Q: The target is a xylose isomerase-like TIM barrel domain-containing protein from Gammaproteobacteria.

Target sequence: MKNLNIGVRAHDFAPGTPEQVADDLSQYPISCVQLAPLKSFPYLEEGPTRLTKAYAHRTRDAFAAKGLQIGVLGCYINPVHPDPASREASLSWFEKHLELAASFGCNIVGTETGSRNADCTFHPDNLTGSAFDDLVESVSRLAATAEKYQVNVGIEGVAYHHIINSPERMAEMLKQVNSPYMKVIYDPVNLYPQIMMAKQEDELDKSFDLFGDAIVAFHSKDFVLNNHNKEGDLPSGTGSMNHHYLLRWIQNNTPDVPVILENTNCNNVSSVLNFMQSQLTI

Starting minibinder sequence: SAEEELDQAIKDYEDRMKEFLEQFDELKRNGASQEAWDELFDEFFQFIKDTNEYLAEHMEEHPELLPNL

Predicted structure:
Amino acid sequence: MKNLNIGVRAHDFAPGTPEQVADDLSQYPISCVQLAPLKSFPYLEEGPTRLTKAYAHRTRDAFAAKGLQIGVLGCYINPVHPDPASREASLSWFEKHLELAASFGCNIVGTETGSRNADCTFHPDNLTGSAFDDLVESVSRLAATAEKYQVNVGIEGVAYHHIINSPERMAEMLKQVNSPYMKVIYDPVNLYPQIMMAKQEDELDKSFDLFGDAIVAFHSKDFVLNNHNKEGDLPSGTGSMNHHYLLRWIQNNTPDVPVILENTNCNNVSSVLNFMQSQLTI
Amino acid sequence: SAEEELDQAIKDYEDRMKEFLEQFDELKRNGASQEAWDELFDEFFQFIKDTNEYLAEHMEEHPELLPNL
Repeated sequence: MKNLNIGVRAHDFAPGTPEQVADDLSQYPISCVQLAPLKSFPYLEEGPTRLTKAYAHRTRDAFAAKGLQIGVLGCYINPVHPDPASREASLSWFEKHLELAASFGCNIVGTETGSRNADCTFHPDNLTGSAFDDLVESVSRLAATAEKYQVNVGIEGVAYHHIINSPERMAEMLKQVNSPYMKVIYDPVNLYPQIMMAKQEDELDKSFDLFGDAIVAFHSKDFVLNNHNKEGDLPSGTGSMNHHYLLRWIQNNTPDVPVILENTNCNNVSSVLNFMQSQLTI
Repeated sequence: SAEEELDQAIKDYEDRMKEFLEQFDELKRNGASQEAWDELFDEFFQFIKDTNEYLAEHMEEHPELLPNL
């Protein structure tokens, strides 16, 4: 862990005030956090107007006092929501996070790419060039706002279900948006169909070639190819992901970039951290 | 060999996926009927299920192909 910026998602742990959440997370040997404010802070659930610059500063200060950096602001929306009013509200909400990111001490706001279904379940239209073009329009708007505030938009892809469902679509989106503020949150377990993960090192190499320079955060979790467990819902170290291969690339190319542990909570975080350390020393 | 069969299955998957993407694009471009969309979606969904089923069986028979933890 000394050579990598390992963190967790705050909302996989107990909710509370910024000070309570920071205090709880400070008991673990982590350096950063992915924070979704509405998921961790019950005070904000009652209205978006409660998410202010003052609250963001308070949160940054509370986390910094415990040696924690907010490495990613999670604002996972549906940028291609089928209802135009809902889509506008979602994009505006993301733009508010971009505006507030510096006050949180964070330069990355993250989202997945959504679906033509409101709840982000698979829709066959997601596979079309028309849906891809609509995504590019939405995230181009976010990139322009990101430039205004000097903050990155981090895009995470999801095989099958969402608009960015392959490394090729990720690279094409980056090319079409053409902004230094459009970046990638790389979760290899989410981005590939299971069959492609049978040769995962080849897929990781392809993705590094296509968009490695754009990666600003990693998500780490695990999967199984022949188990009845849900795909991509496993803590790191409990499946078939070659974490050593991934972590070597990170260490050699982007050692300061956040690596956020997913499916990781108070019951397993110590074992996951021990596993991640073991993968660095082999 | 088991690895050669896996490599071929991955290639077949990639080829078929490209075809599906082109087929979905054509349906959208042509303003196809809901029936045409349903038929292509059913074919696509079945292909994904068959691929995952093949993978599960192949890895059960050849556990040496799984990466170490």

A: All structures and outcomes here are a model's predictions, plausible but unconfirmed by measurement.

Q: What does the binder mutation Y13R do in the first round?

A: Predicted affinity is far lower, so the starting design stays the parent. Y13, on the binder's first helix, rests against the target's P193, I195 and M196. With arginine, the model cannot place the binder reliably. A charged group probably fits poorly on that nonpolar patch.

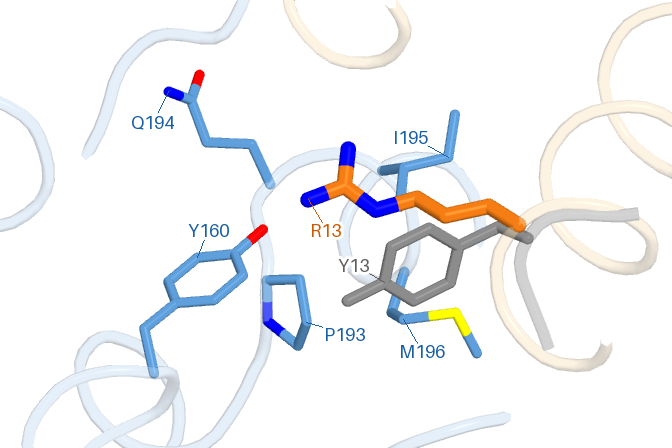
Y13R is overlaid on the parent's pose near target Y160, P193, I195 and M196, with the old side chain gray, the new one orange and target residues blue. The close-ups each come from a single predicted structure, whose polar contacts are dashed; the text counts only contacts that most of the models share.

Q: What about T51Y, on the second helix?

A: Computed binding goes down sharply, and the parent stays. The small T51 sits against the target's I195, while the tyrosine variant has no dependable binding position. There may be too little room for a ring.

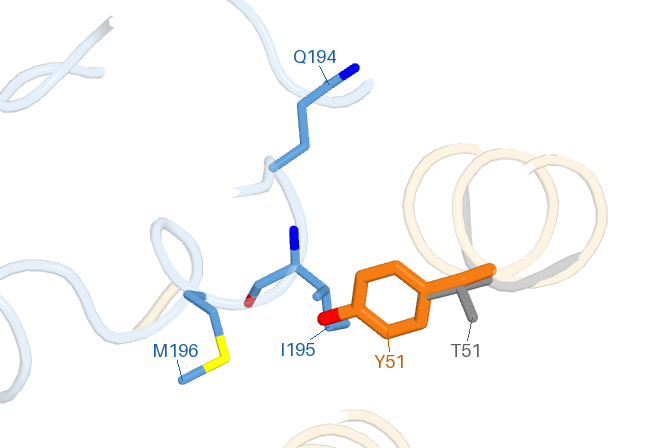
T51Y is overlaid on the parent's pose beside target Q194, I195 and M196.

Q: How does D25A/L55F/L69E fare?

A: It is far inferior by the score and is dropped. In the parent, D25 touches target T128 and hydrogen-bonds to the backbone of G129, L55 meets target Q194, I195 and L225, and L69 grazes target G239 and S240. The variant's placement is uncertain, and no single mutation can be blamed.

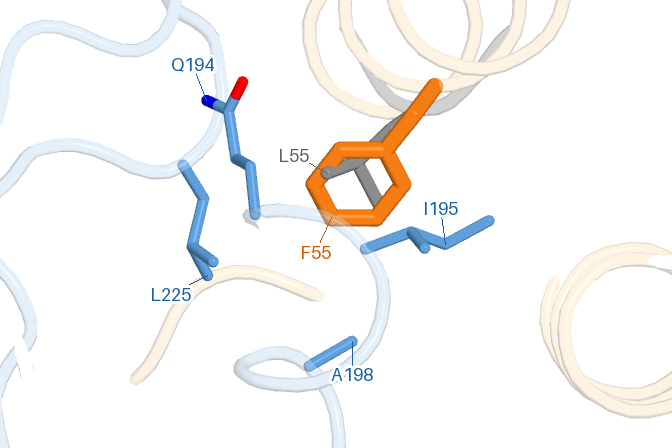
L55F is shown with target Q194, I195, A198 and L225.

Q: And F41E?

A: Predicted affinity is much higher, and this becomes the parent. Both side chains lie against the target's F122 and P124, and binder K28 loses its contact with target S130, so the contacts don't explain the gain. Glutamate might suit a partly exposed site better, but that is conjecture.

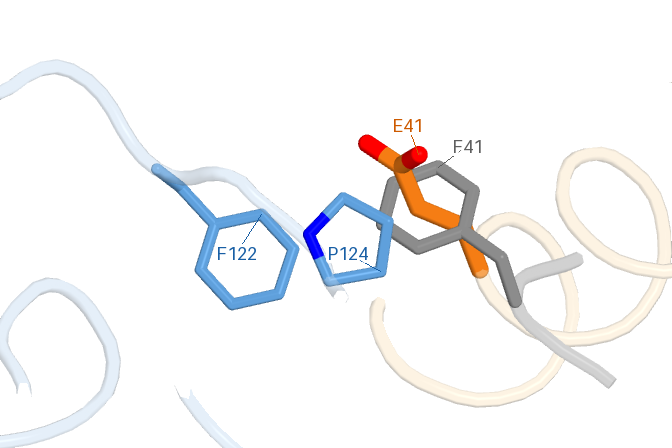
F41E is shown beside target F122 and P124.

Q: What happens with Y13F/L21E/F44Y?

A: Computed binding goes up, and all three mutations carry forward. F13 keeps tyrosine's contacts with target P193, I195 and M196, and Y44 keeps phenylalanine's with target F122 and L127. Position 21 trades a nonpolar contact with target L127 for a salt bridge to R169, and binder E53 now reaches target H228. The charge pair could help, but this round doesn't isolate it.

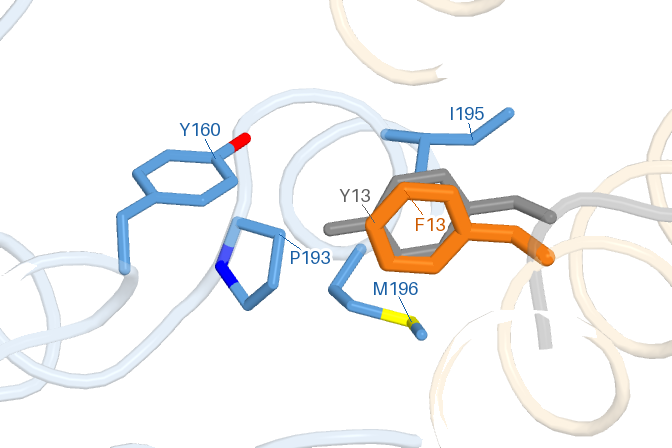
Y13F is shown with target Y160, P193, I195 and M196.

Q: How about E3Q/E14W/A56L?

A: The combination is computed to be unfavorable and is not kept. Q3 gives up a salt bridge to target K199. W14 reaches target S166 and P193 as well as M196, removing a like charge near E203 but also a salt bridge to K206. L56 meets target L225, N226 and N227, where alanine hardly reached. Meanwhile, binder F13 loses target M196, and binder E53 loses target H228. The new packing apparently doesn't repay these losses.

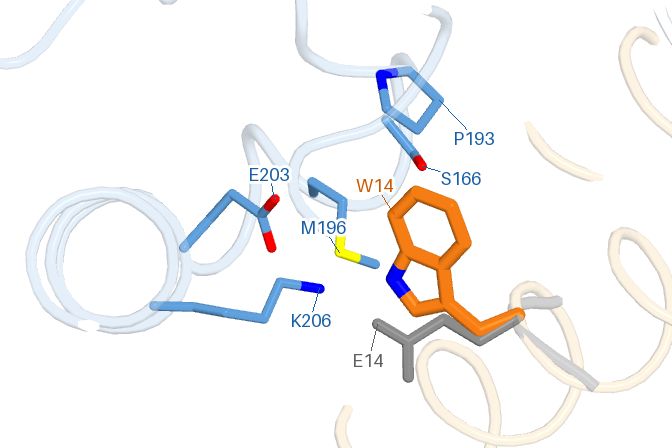
E14W is shown among target S166, P193, M196, E203 and K206.

Q: What does L55G do?

A: Predicted affinity is about the same, and the parent keeps leucine. Glycine only brushes target I195 and gives up Q194 and L225, while binder N52 loses its hydrogen bond to the backbone of target H228. Leucine's contacts seem to contribute little overall.

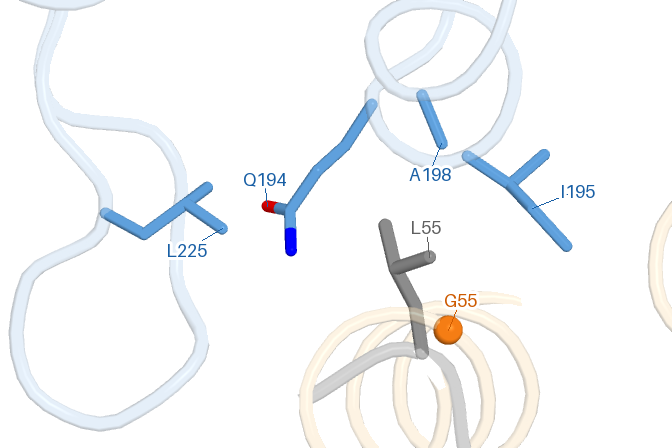
L55G is shown near target Q194, I195, A198 and L225.

Q: And E60K/L66Y?

A: This variant is more likely to bind, by the model, and becomes the parent. Position 60 has no stable target contact either way. In the binder's terminal loop, L66 only skims target L225, whereas Y66 settles against A198. The backbone of binder N68 gains a hydrogen bond to target S240, and binder L69 meets target F223, though L55 leaves target Q194 and I195. A better-seated tail is a plausible reason, but either mutation could contribute.

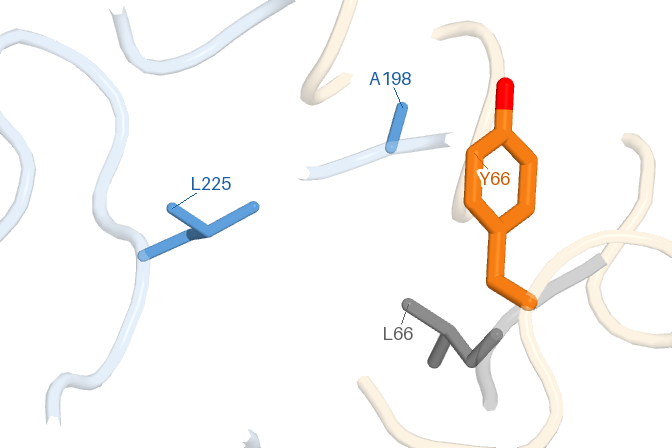
L66Y is shown with target A198 and L225.

Q: What comes of L6M/E21A?

A: Computed binding is essentially unchanged, so the parent stays. Position 6 shifts from target A198 and K199 to I195 and A198, and binder L55 regains target Q194. A21 loses the salt bridge to target R169, which suggests that the bridge is dispensable, unless M6 compensates.

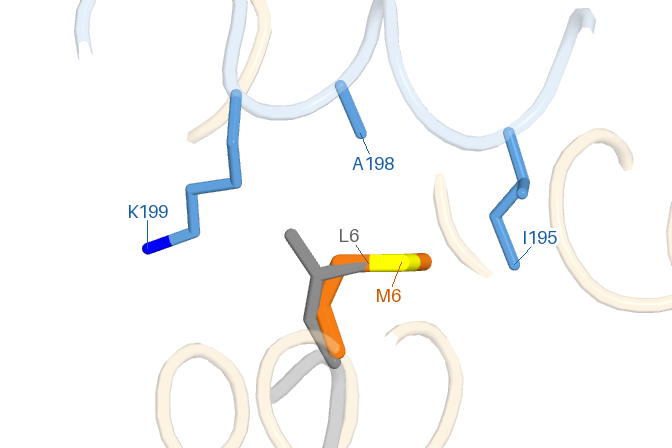
L6M is shown beside target I195, A198 and K199.

Q: What about E53Y?

A: It is about level by the score and is not adopted. Either side chain leans on target H228, although with tyrosine, binder N52 loses its hydrogen bond to that residue's backbone. The ring brings no new partner.

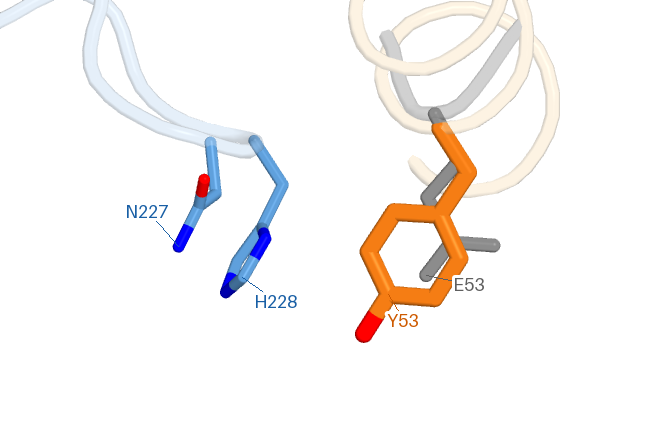
E53Y is shown next to target N227 and H228.

Q: And E14L?

A: Predicted affinity hardly moves, and E14 stays. Leucine keeps the contact with target M196. It removes a negative charge near target E168 and E203, but also the salt bridge to K206, so the two effects may cancel.

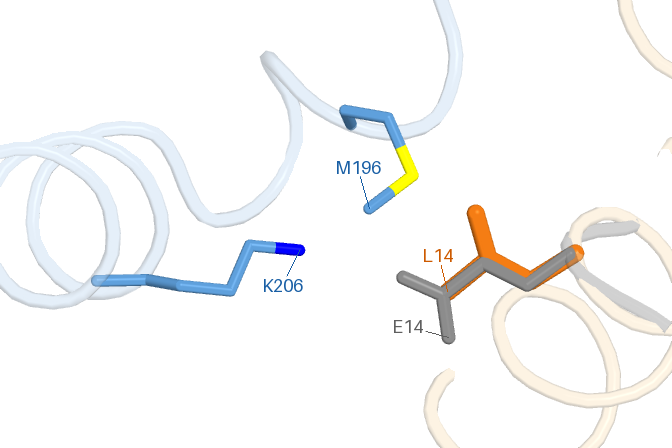
E14L is shown with target M196 and K206.

Q: How does F13V/K28N/M59Q compare?

A: It is much less likely to bind, by the model, and is set aside. V13 still touches target I195 and M196 but no longer reaches P193. N28 keeps a hydrogen bond to target S130 but loses lysine's salt bridge to D125 and its packing against D125, T128 and S130. Q59 scarcely reaches target L225, where methionine rested. Binder Y44, Y54 and L55 gain contacts, but these apparently cannot offset the losses, whose separate costs are unknown.

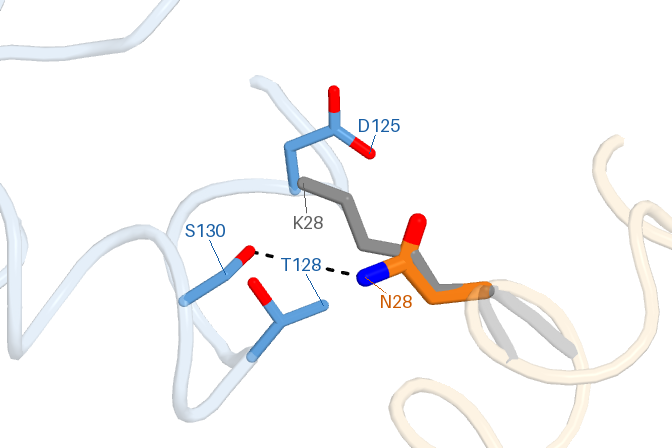
K28N is shown with target D125, T128 and S130.

Q: What does I10W/Y44M do?

A: Computed binding goes down steeply, and the parent stands. W10 keeps target I195 and M196 but exchanges K199 for P193, while M44 retains target F122 and L127. Binder F13 and E14 both lose target M196, and binder E3 loses its salt bridge to target K199, although binder L55 and N68 gain contacts. Tryptophan may crowd its neighbors, but losing the ring at 44 could also matter.

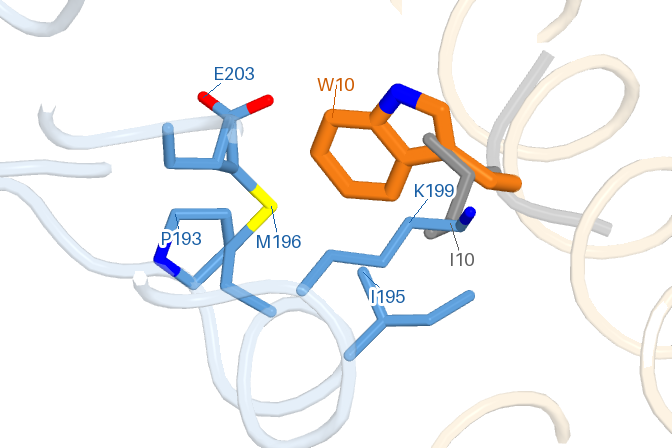
I10W is shown among target P193, I195, M196, K199 and E203.

Q: What about D25S/Y44F/I48V?

A: The set is computed to be roughly neutral and is not carried forward. S25 loses target T128 but preserves the hydrogen bond to the G129 backbone. F44 keeps target F122 and L127 and adds Y160, which V48 touches just as isoleucine does. Binder F13, E21 and L55 also pick up contacts. These substitutions seem to preserve the chemistry that matters.

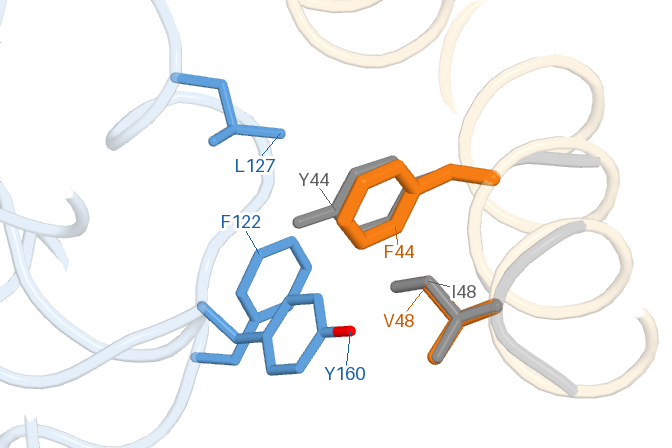
Y44F/I48V is shown with target F122, L127 and Y160.

Q: And K28Y/T51F?

A: Predicted affinity is far lower, so the parent is retained. Y28 keeps target T128 and S130 but loses the salt bridge to D125. F51 still meets target I195. Binder L6 loses target A198 and binder D25 loses target T128, while binder N68 gains target N242. The result fits both a need for charge at 28 and the crowding inferred from T51Y, without separating them.

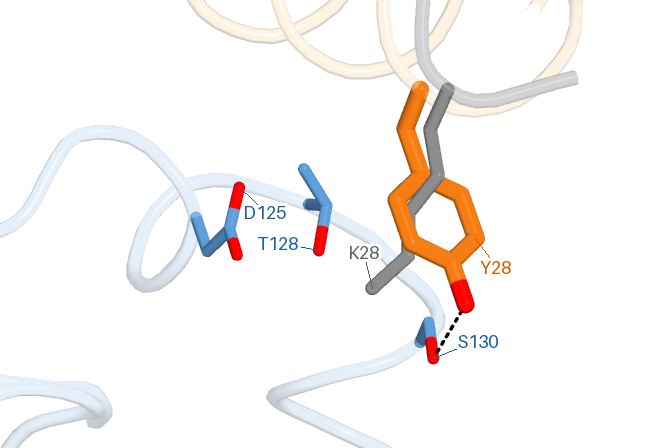
K28Y is shown beside target D125, T128 and S130.

Q: Which design is best overall?

A: The one carrying Y13F/L21E/F41E/F44Y/E60K/L66Y, which is far superior to the start by the score and has a confidently predicted interface.

Its sequence: SAEEELDQAIKDFEDRMKEFEEQFDELKRNGASQEAWDELEDEYFQFIKDTNEYLAEHMKEHPELYPNL

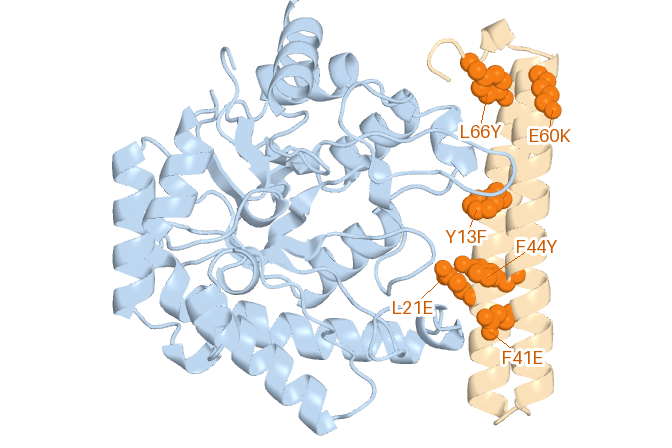
The final complex shows the target in pale blue and the binder in pale orange, with side chains that differ from the start as orange spheres.

Q: What does this target want from a binder?

A: The predictions favor nonpolar side chains of the right size on the target's P193, I195 and M196 patch: isoleucine at binder position 10 and an aromatic ring at 13, with a compact threonine at 51. Around target F122, P124, L127 and Y160, the best design places F24, W37, a ring at 44 and a branched aliphatic residue at 48. Glutamate over phenylalanine at 41 is the one gain traced to a single mutation.

Around these patches, the favored design pairs binder E3 and D7 with target K199, and binder K28 with target D125. It also offers target G129 a hydrogen-bond partner at position 25, and rests its tail on target A198, F223 and S240. Binder positions 14, 21, 53 and 55 tolerate at least some substitutions.

The predictions argue against arginine at 13 and a bulky ring at 51. With less certainty, because those mutations come in groups, they also disfavor tryptophan at 10, shrinking 13 and replacing the lysine at 28.